# Reading a binder's interface against a bacterial GTPase domain

An exposed tyrosine on one of the target's strands gives a binder something rare to work with: a broad aromatic face with a polar tip. Around it lie greasy side chains, exposed strand backbone and a few positive charges. The target is an EF-Tu/IF-2/RF-3 family GTPase from Pseudomonadota, possibly one domain of it; the family includes factors that work with the ribosome in translation.

Target sequence: RPSSDDAPFAALAFKLATDLFVGNLTFIRVYSGVLKSGDAVYNPVKGKKERVGRIVQMHANKRDDIKEVRAGDIAACIGL

Starting binder, a 75-residue minibinder: RRDRYSMGVVIPDGGPHSASRVRLAEEYRPQFLALGRRMERIAARRDLSAAERARRIERVIDEGMRLLDAMLRRQ

In silico complex, binder last:
Amino acid sequence: RPSSDDAPFAALAFKLATDLFVGNLTFIRVYSGVLKSGDAVYNPVKGKKERVGRIVQMHANKRDDIKEVRAGDIAACIGL
Amino acid sequence: RRDRYSMGVVIPDGGPHSASRVRLAEEYRPQFLALGRRMERIAARRDLSAAERARRIERVIDEGMRLLDAMLRRQ
């Protein structure tokens, strides 16, 4: 059951990649809510509190910084 | 290697219900880790085409999304 943008944020991280310029990219699929650059998140599977850095769009074959990502979207987070 | 598959939940740090969500995520941790290991095993299948590896990995991601849904509905 998908949740609306009004629901608390939740997402699934599923891939880690290394980029020469920005370092580690964490690929996520958003389940509910909205994630914004600068948000504080907790990853209980990794056991870490983290702050989201830049969020980049993955669909354009280019890295485009976006301010937020919403339910159903795939994005990569820098700094996780 | 540059890419690794792992699976984990990302939830807000703080706010209402944060402690209960953290406890649930810890309870579900072994299941998410098992899904991550399954993705890694698929990625290592050199006997499969790249397209077939991608299809199977996408199915595991879908299972992860269903598991996340089940976890969050226990709130």

The structures and binding effects here are all computed; plausible as they look, none has been measured.

The tyrosine is the target's Y31. In the starting model, the binder's helix 2 covers it with M65, L68, D69 and L72, while strand 1 and the loops beside it run along the target's backbone. Each trial modifies the incumbent, the best design so far.

## Around P8 and F9

Trial 1 combines R21Y, E26R and D62E. On helix 1, R21 sits loosely near the target's P8 and F9, and E26 near its Y42. On helix 2, D62 forms a salt bridge with the target's R29. Does this trio make predicted binding less or more avid?

Prediction: Equally avid, so the incumbent stays. Y21 now packs against P8 and R26 hydrogen-bonds to Y42, but E62 loses its salt bridge. Perhaps these gains and losses offset each other.

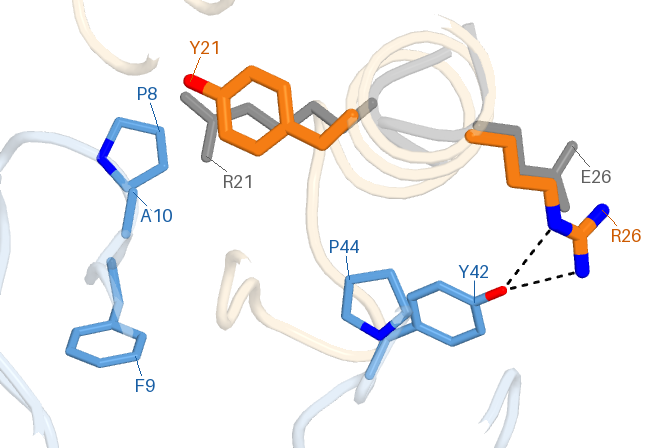
R21Y and E26R on the binder, old side chains gray and new ones orange, near the target's P8, F9, A10, Y42 and P44 in blue. Only one of the repeated predictions is pictured each time, with dashes for its possible hydrogen bonds; the description keeps to bonds found in a majority of the models.

Trial 2 is P12Q alone. P12, in the loop after strand 1, rests on the target's F9. Which way does predicted affinity move?

Prediction: Upward, and Q12 is carried forward. It touches P8 and F9, pairs backbone to backbone with F9, and adds a side-chain hydrogen bond to F9's backbone. The likely reason is that glutamine offers a polar side chain where proline has none.

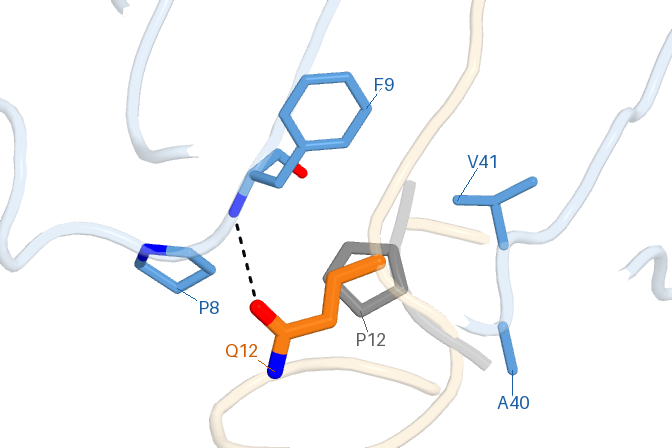
P12Q on the binder, with the target's P8, F9, A40 and V41.

## Helices over L12 and Y31

Trial 3 joins E26R, F32Y and D69R. E26 hydrogen-bonds to the target's Y42, F32 covers its L12, and D69 both packs against and hydrogen-bonds to Y31. What verdict for predicted binding?

Prediction: Favourable; all three substitutions join the incumbent. Y32 still covers L12, R69 lies against Y31 without the hydrogen bond, and R26 makes only loose contacts. Arginine's long side chain may suit the aromatic ring, but the trio leaves the credit unassigned.

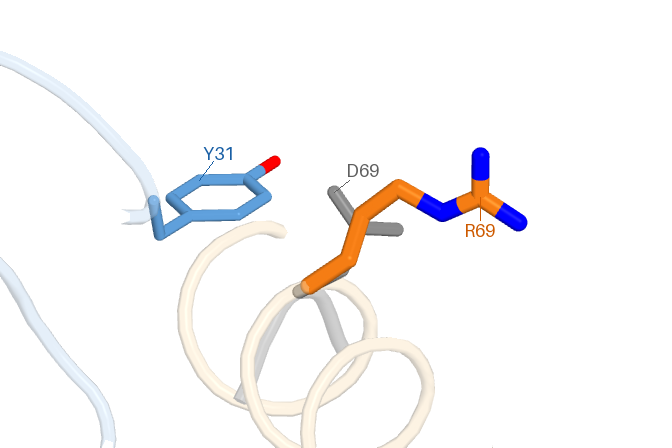
D69R on the binder's helix 2, with the target's Y31.

Trial 4 brings M7A, D13F and L72R. M7 packs on the target's L12 and L72 on its Y31; D13 touches A40 and V41 and forms a salt bridge with K49. Does the trio hurt or help predicted binding?

Prediction: It hurts, badly, and the incumbent stands. The model settles on no trustworthy bound arrangement, so there are no new contacts to interpret. Losing D13's negative charge opposite K49 is one plausible cause among three.

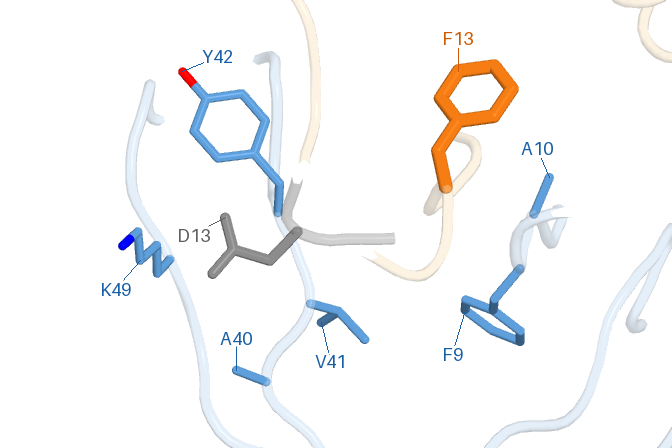
D13F laid onto the earlier design's pose, with the target's F9, A10, A40, V41, Y42 and K49.

Trial 5 tests L72R by itself, replacing the leucine that rests on Y31. In what direction, if any, does predicted binding move?

Prediction: Downward, so L72 stays. R72 actually gains partners: it touches A10 and Y31 and hydrogen-bonds to S32 and to P8's backbone. Meanwhile Q12 and P16 lose P8, and R21 loses its hydrogen bond to F9's backbone. A charge in this largely greasy patch probably costs more than its new bonds return.

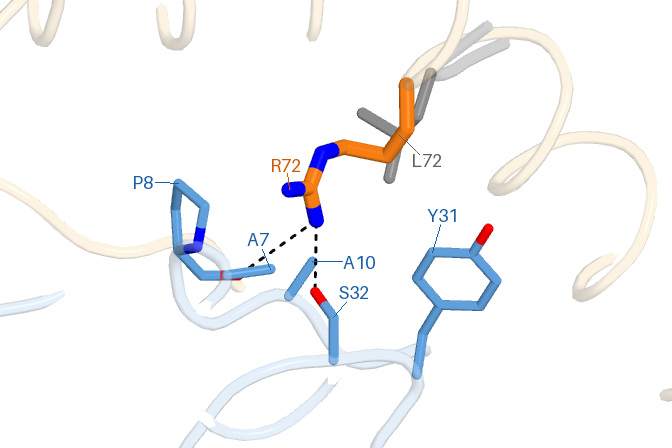
L72R on the binder's helix 2, with the target's A7, P8, A10, Y31 and S32.

## Loops facing K15 and K49

Trial 6 pairs R4L and D13S with E58M. R4 bonds backbone to backbone with the target's L16, D13 holds K49, and E58 sits loosely near R29. Is the variant predicted to bind less or more avidly than the incumbent?

Prediction: Less avidly; the incumbent is kept. S13 still touches A40 and V41 but lacks the salt bridge. L4 shifts to A17, Y5 moves from K15 to L16 and A17, and D3 loses K15. Lost charge pairing with both lysines may explain the drop, though no single substitution can be blamed.

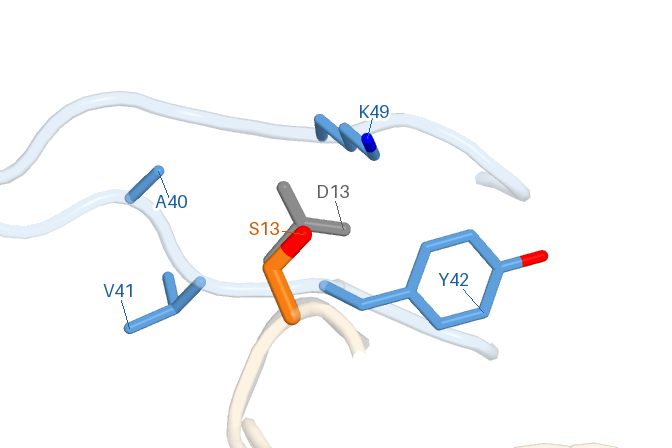
D13S on the binder, with the target's A40, V41, Y42 and K49.

Trial 7 contains R2F, D3N and S6E. R2 and S6 form backbone bonds with the target's T18 and F14, while D3 pairs with K15's charge. Where does predicted affinity go?

Prediction: Nowhere; the incumbent stays. F2 and E6 keep their backbone bonds, E6 also reaches L16, and N3 touches K15 without a salt bridge. Intact backbone pairing may cushion that loss.

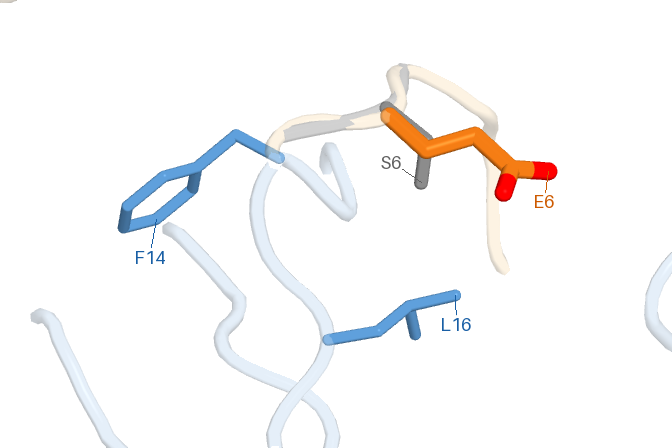
S6E on the binder, with the target's F14 and L16.

## Strand 1 and the surfaces beside it

Trial 8 has V10L, R26G and M65I. V10 packs on the target's F9 and V41 and bonds to A11 through its backbone; R26 is loosely placed near Y42, P44 and G47; M65 covers L12, R29 and Y31. What verdict for predicted binding?

Prediction: Neutral, with nothing carried forward. L10 keeps the backbone bond but now packs on N43, G26 touches nothing steadily, and I65 retains all three contacts. Similar greasy character at 10 and 65 may explain the small effect.

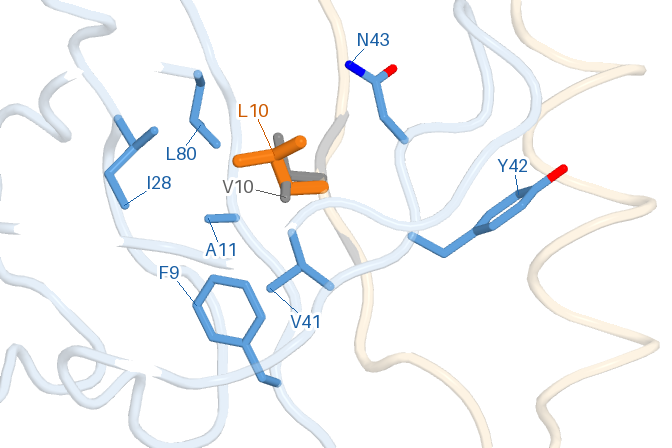
V10L on the binder's strand 1, with the target's F9, A11, I28, V41, Y42, N43 and L80.

Trial 9 makes P16I, D62E and R69Y together. P16 rests on the target's P8, D62 pairs with R29, and R69 covers Y31. Does this hurt or help predicted binding?

Prediction: It hurts, and the incumbent remains. Y69 still covers Y31, but I16 and E62 lose their contacts, although I61 gains R29. The missing salt bridge may contribute; D62E also lost it in trial 1, where the overall result was flat.

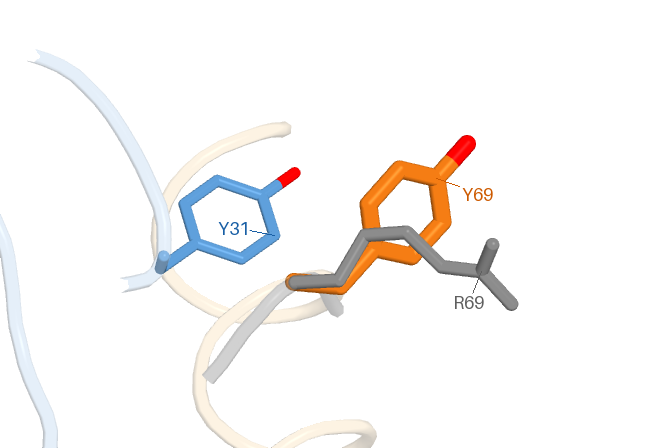
R69Y on the binder's helix 2, with the target's Y31.

Trial 10 unites Y5N, D13S and R69L. Y5 packs on the target's K15, D13 bridges to K49, and R69 lies on Y31. In what direction, if any, does predicted binding move?

Prediction: Sharply downward; the incumbent holds. N5 turns to L16 and A17, D3 loses K15, and R4 loses its backbone bond to L16. S13 has no salt bridge, while L69 still touches Y31. Weaker charge pairing with the lysines is a reasonable suspect, but the three effects cannot be separated.

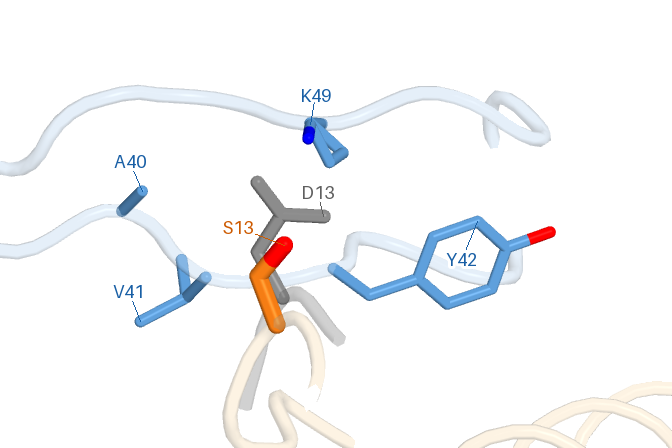
D13S on the binder, with the target's A40, V41, Y42 and K49.

Trial 11 mixes Y5Q, V22Q and M65I. Y5 covers the target's K15, V22 its Y42, and M65 its L12, R29 and Y31. Less or more avid, by prediction?

Prediction: Far less avid, so all three are dropped. Q5 moves to L16, D3 again loses K15 and R4 loses L16. Q22 keeps Y42, but I65 no longer touches Y31. Replacing aromatic Y5 with a smaller polar residue may unsettle this loop, as in trial 10.

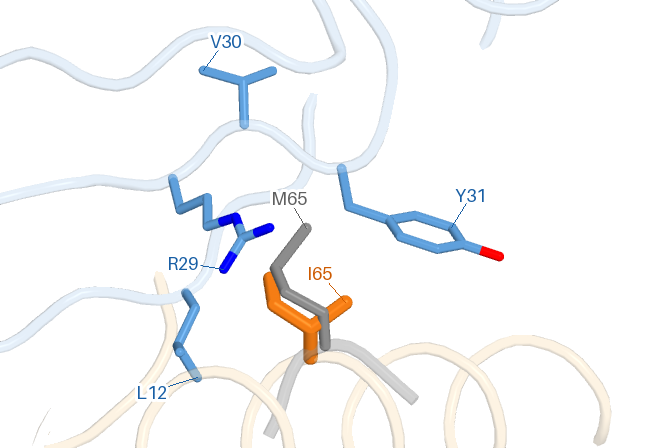
M65I on the binder's helix 2, with the target's L12, R29, V30 and Y31.

Trial 12 sets V10E beside D13A and A25E. V10 packs on the target's F9 and V41, D13 bridges to K49, and A25 rests on P44. Which way does predicted affinity go?

Prediction: Steeply downward; the incumbent is unchanged. E10 keeps its backbone bond and gains a hydrogen bond to N43, but leaves F9 and V41. A13 retains its packing without the salt bridge, and E25 still touches P44. A charge placed among greasy neighbours and one removed opposite K49 are both plausible costs.

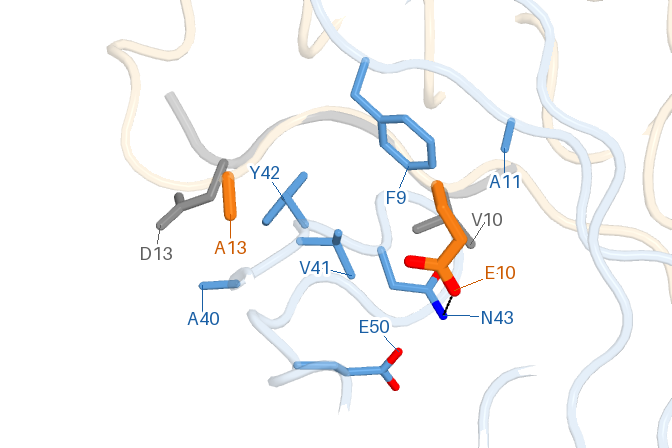
V10E and D13A on the binder, with the target's F9, A11, A40, V41, Y42, N43 and E50.

Trial 13 puts V10M, R21M and G64M together. V10 has the contacts just described, R21 packs on the target's P8 and hydrogen-bonds to F9's backbone, and G64 lies loosely by L12. What verdict for predicted binding?

Prediction: Strongly unfavourable, and the incumbent stays. M10 keeps its partners and adds I28, and M64 packs on L12. M21, however, is only loosely placed, and Q12 loses P8 and its side-chain bond to F9. Methionine cannot replace arginine's polar contact, which may be part of the answer.

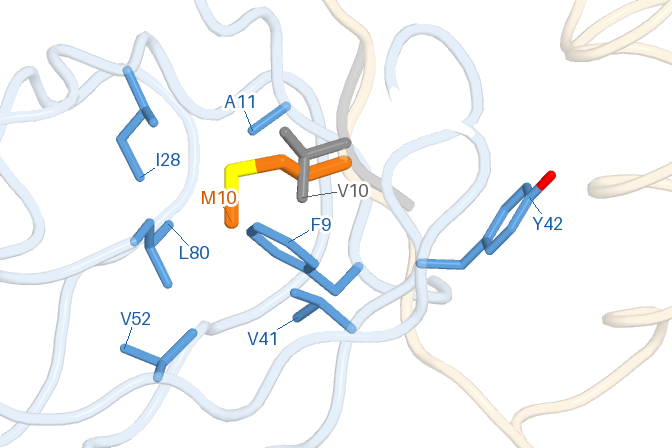
V10M on the binder's strand 1, with the target's F9, A11, I28, V41, Y42, V52 and L80.

## The N-terminal loop

Trial 14 is D3E alone, at the residue that packs on and pairs with the target's K15. Does it hurt or help predicted binding?

Prediction: Neither; D3 is retained. E3 keeps both the packing and the salt bridge, as its matching negative charge would suggest.

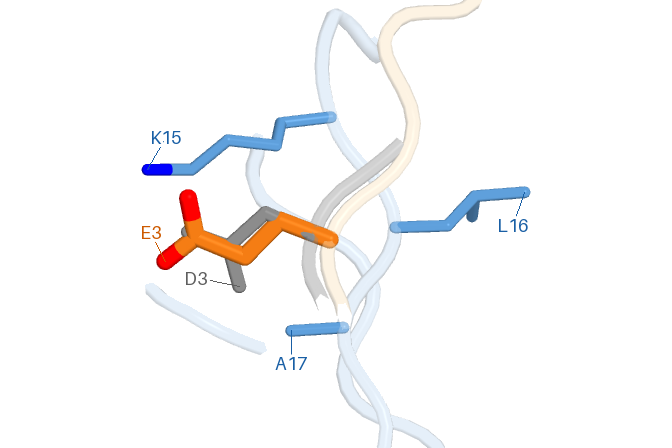
D3E on the binder, with the target's K15, L16 and A17.

Trial 15 is R2L alone. R2 meets the target's T18 through a backbone bond. In what direction, if any, does predicted binding move?

Prediction: No direction; R2 remains. L2 makes the same bond, so the side chain itself probably matters little here.

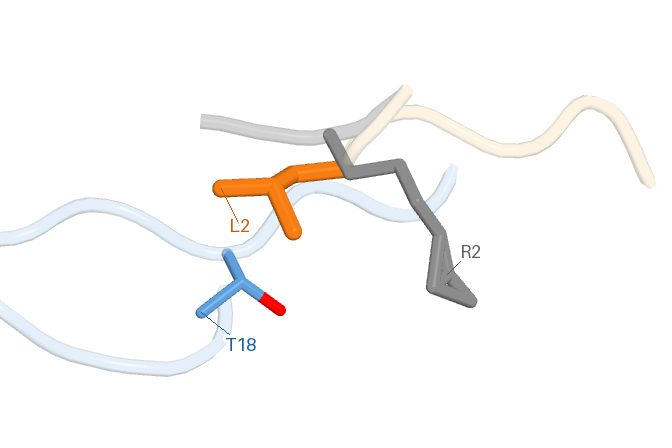
R2L on the binder, with the target's T18.

## Strand 1 meets the helices

Trial 16 groups V10L, S18E and L68M. V10 packs on the target's F9 and V41, S18 touches nothing steadily, and L68 covers A11 and Y31. Is predicted binding less or more avid?

Prediction: More avid; all three are carried forward. M68 spreads across A10, A11, L12 and Y31. L10 touches A13, V41 and N43 and keeps its backbone bond to A11; E18 lies loosely near Y42, and V22 gains P44. Methionine's long, greasy side chain may help, but the trio does not isolate it.

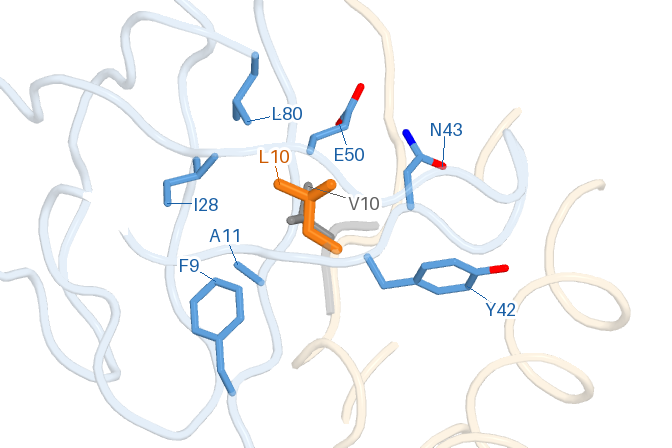
V10L on the binder's strand 1, with the target's F9, A11, I28, Y42, N43, E50 and L80.

Trial 17 is I61V alone, on helix 2, where I61 packs on the target's F14. Which way does predicted affinity move?

Prediction: It stays put, and I61 is kept. V61 holds F14 and adds R29, while L10 loses A13. Both side chains are greasy and similar in shape, so a small effect is unsurprising.

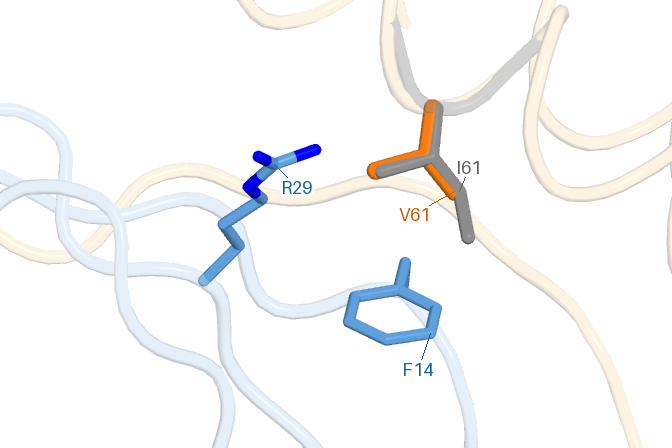
I61V on the binder's helix 2, with the target's F14 and R29.

Trial 18 merges Q12E, R26K and R29L. Q12 grips the target's F9, R26 hydrogen-bonds to P44's backbone, and the binder's R29 packs on V45. What verdict for predicted binding?

Prediction: Unfavourable; the incumbent stands. E12 and L29 keep their contacts, and E58 gains a salt bridge with the target's R29. But K26 loses P44, and R21 loses both P8 and F9. Fewer polar ties from helix 1 may account for the fall.

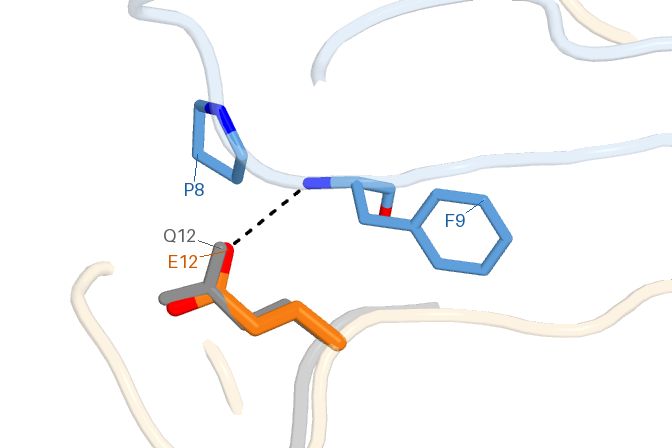
Q12E on the binder, with the target's P8 and F9.

## What this target wants from a binder

The overall best is the trial 16 design, predicted to bind far better than the start. It carries V10L, P12Q, S18E, E26R, F32Y, L68M and D69R.

Final binder sequence: RRDRYSMGVLIQDGGPHEASRVRLAREYRPQYLALGRRMERIAARRDLSAAERARRIERVIDEGMRLMRAMLRRQ

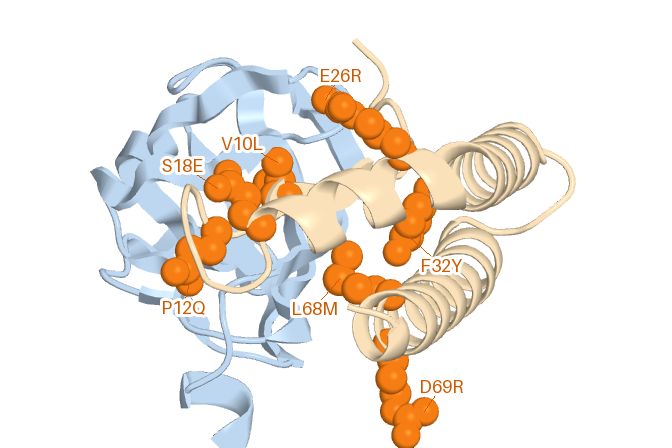
The whole final complex, target pale blue and binder pale orange, with side chains that differ from the start as orange spheres.

The predictions favor greasy side chains on helix 2 over the target's L12 and Y31. L72 has the clearest support, since arginine there lowers predicted binding on its own. Methionine at 68 belongs to the best design, and isoleucine or valine serves at 61. At 69, arginine arrived with a gain, while tyrosine and leucine appeared only in losing trios.

At position 12, glutamine is favored for its grip on F9. Strand 1 should keep its backbone pairing with the target, with valine or leucine at 10; glutamate and methionine there came with large predicted losses, though never alone.

Opposite K15, either acid works at position 3, while the side chain at position 2 seems free to vary. Keeping Y5, and D13 opposite K49, is the cautious choice: every trial replacing either one fell, always alongside other substitutions. Above all, avoid putting a charge into the greasy patch at 72, and don't assume that more contacts mean better predicted binding.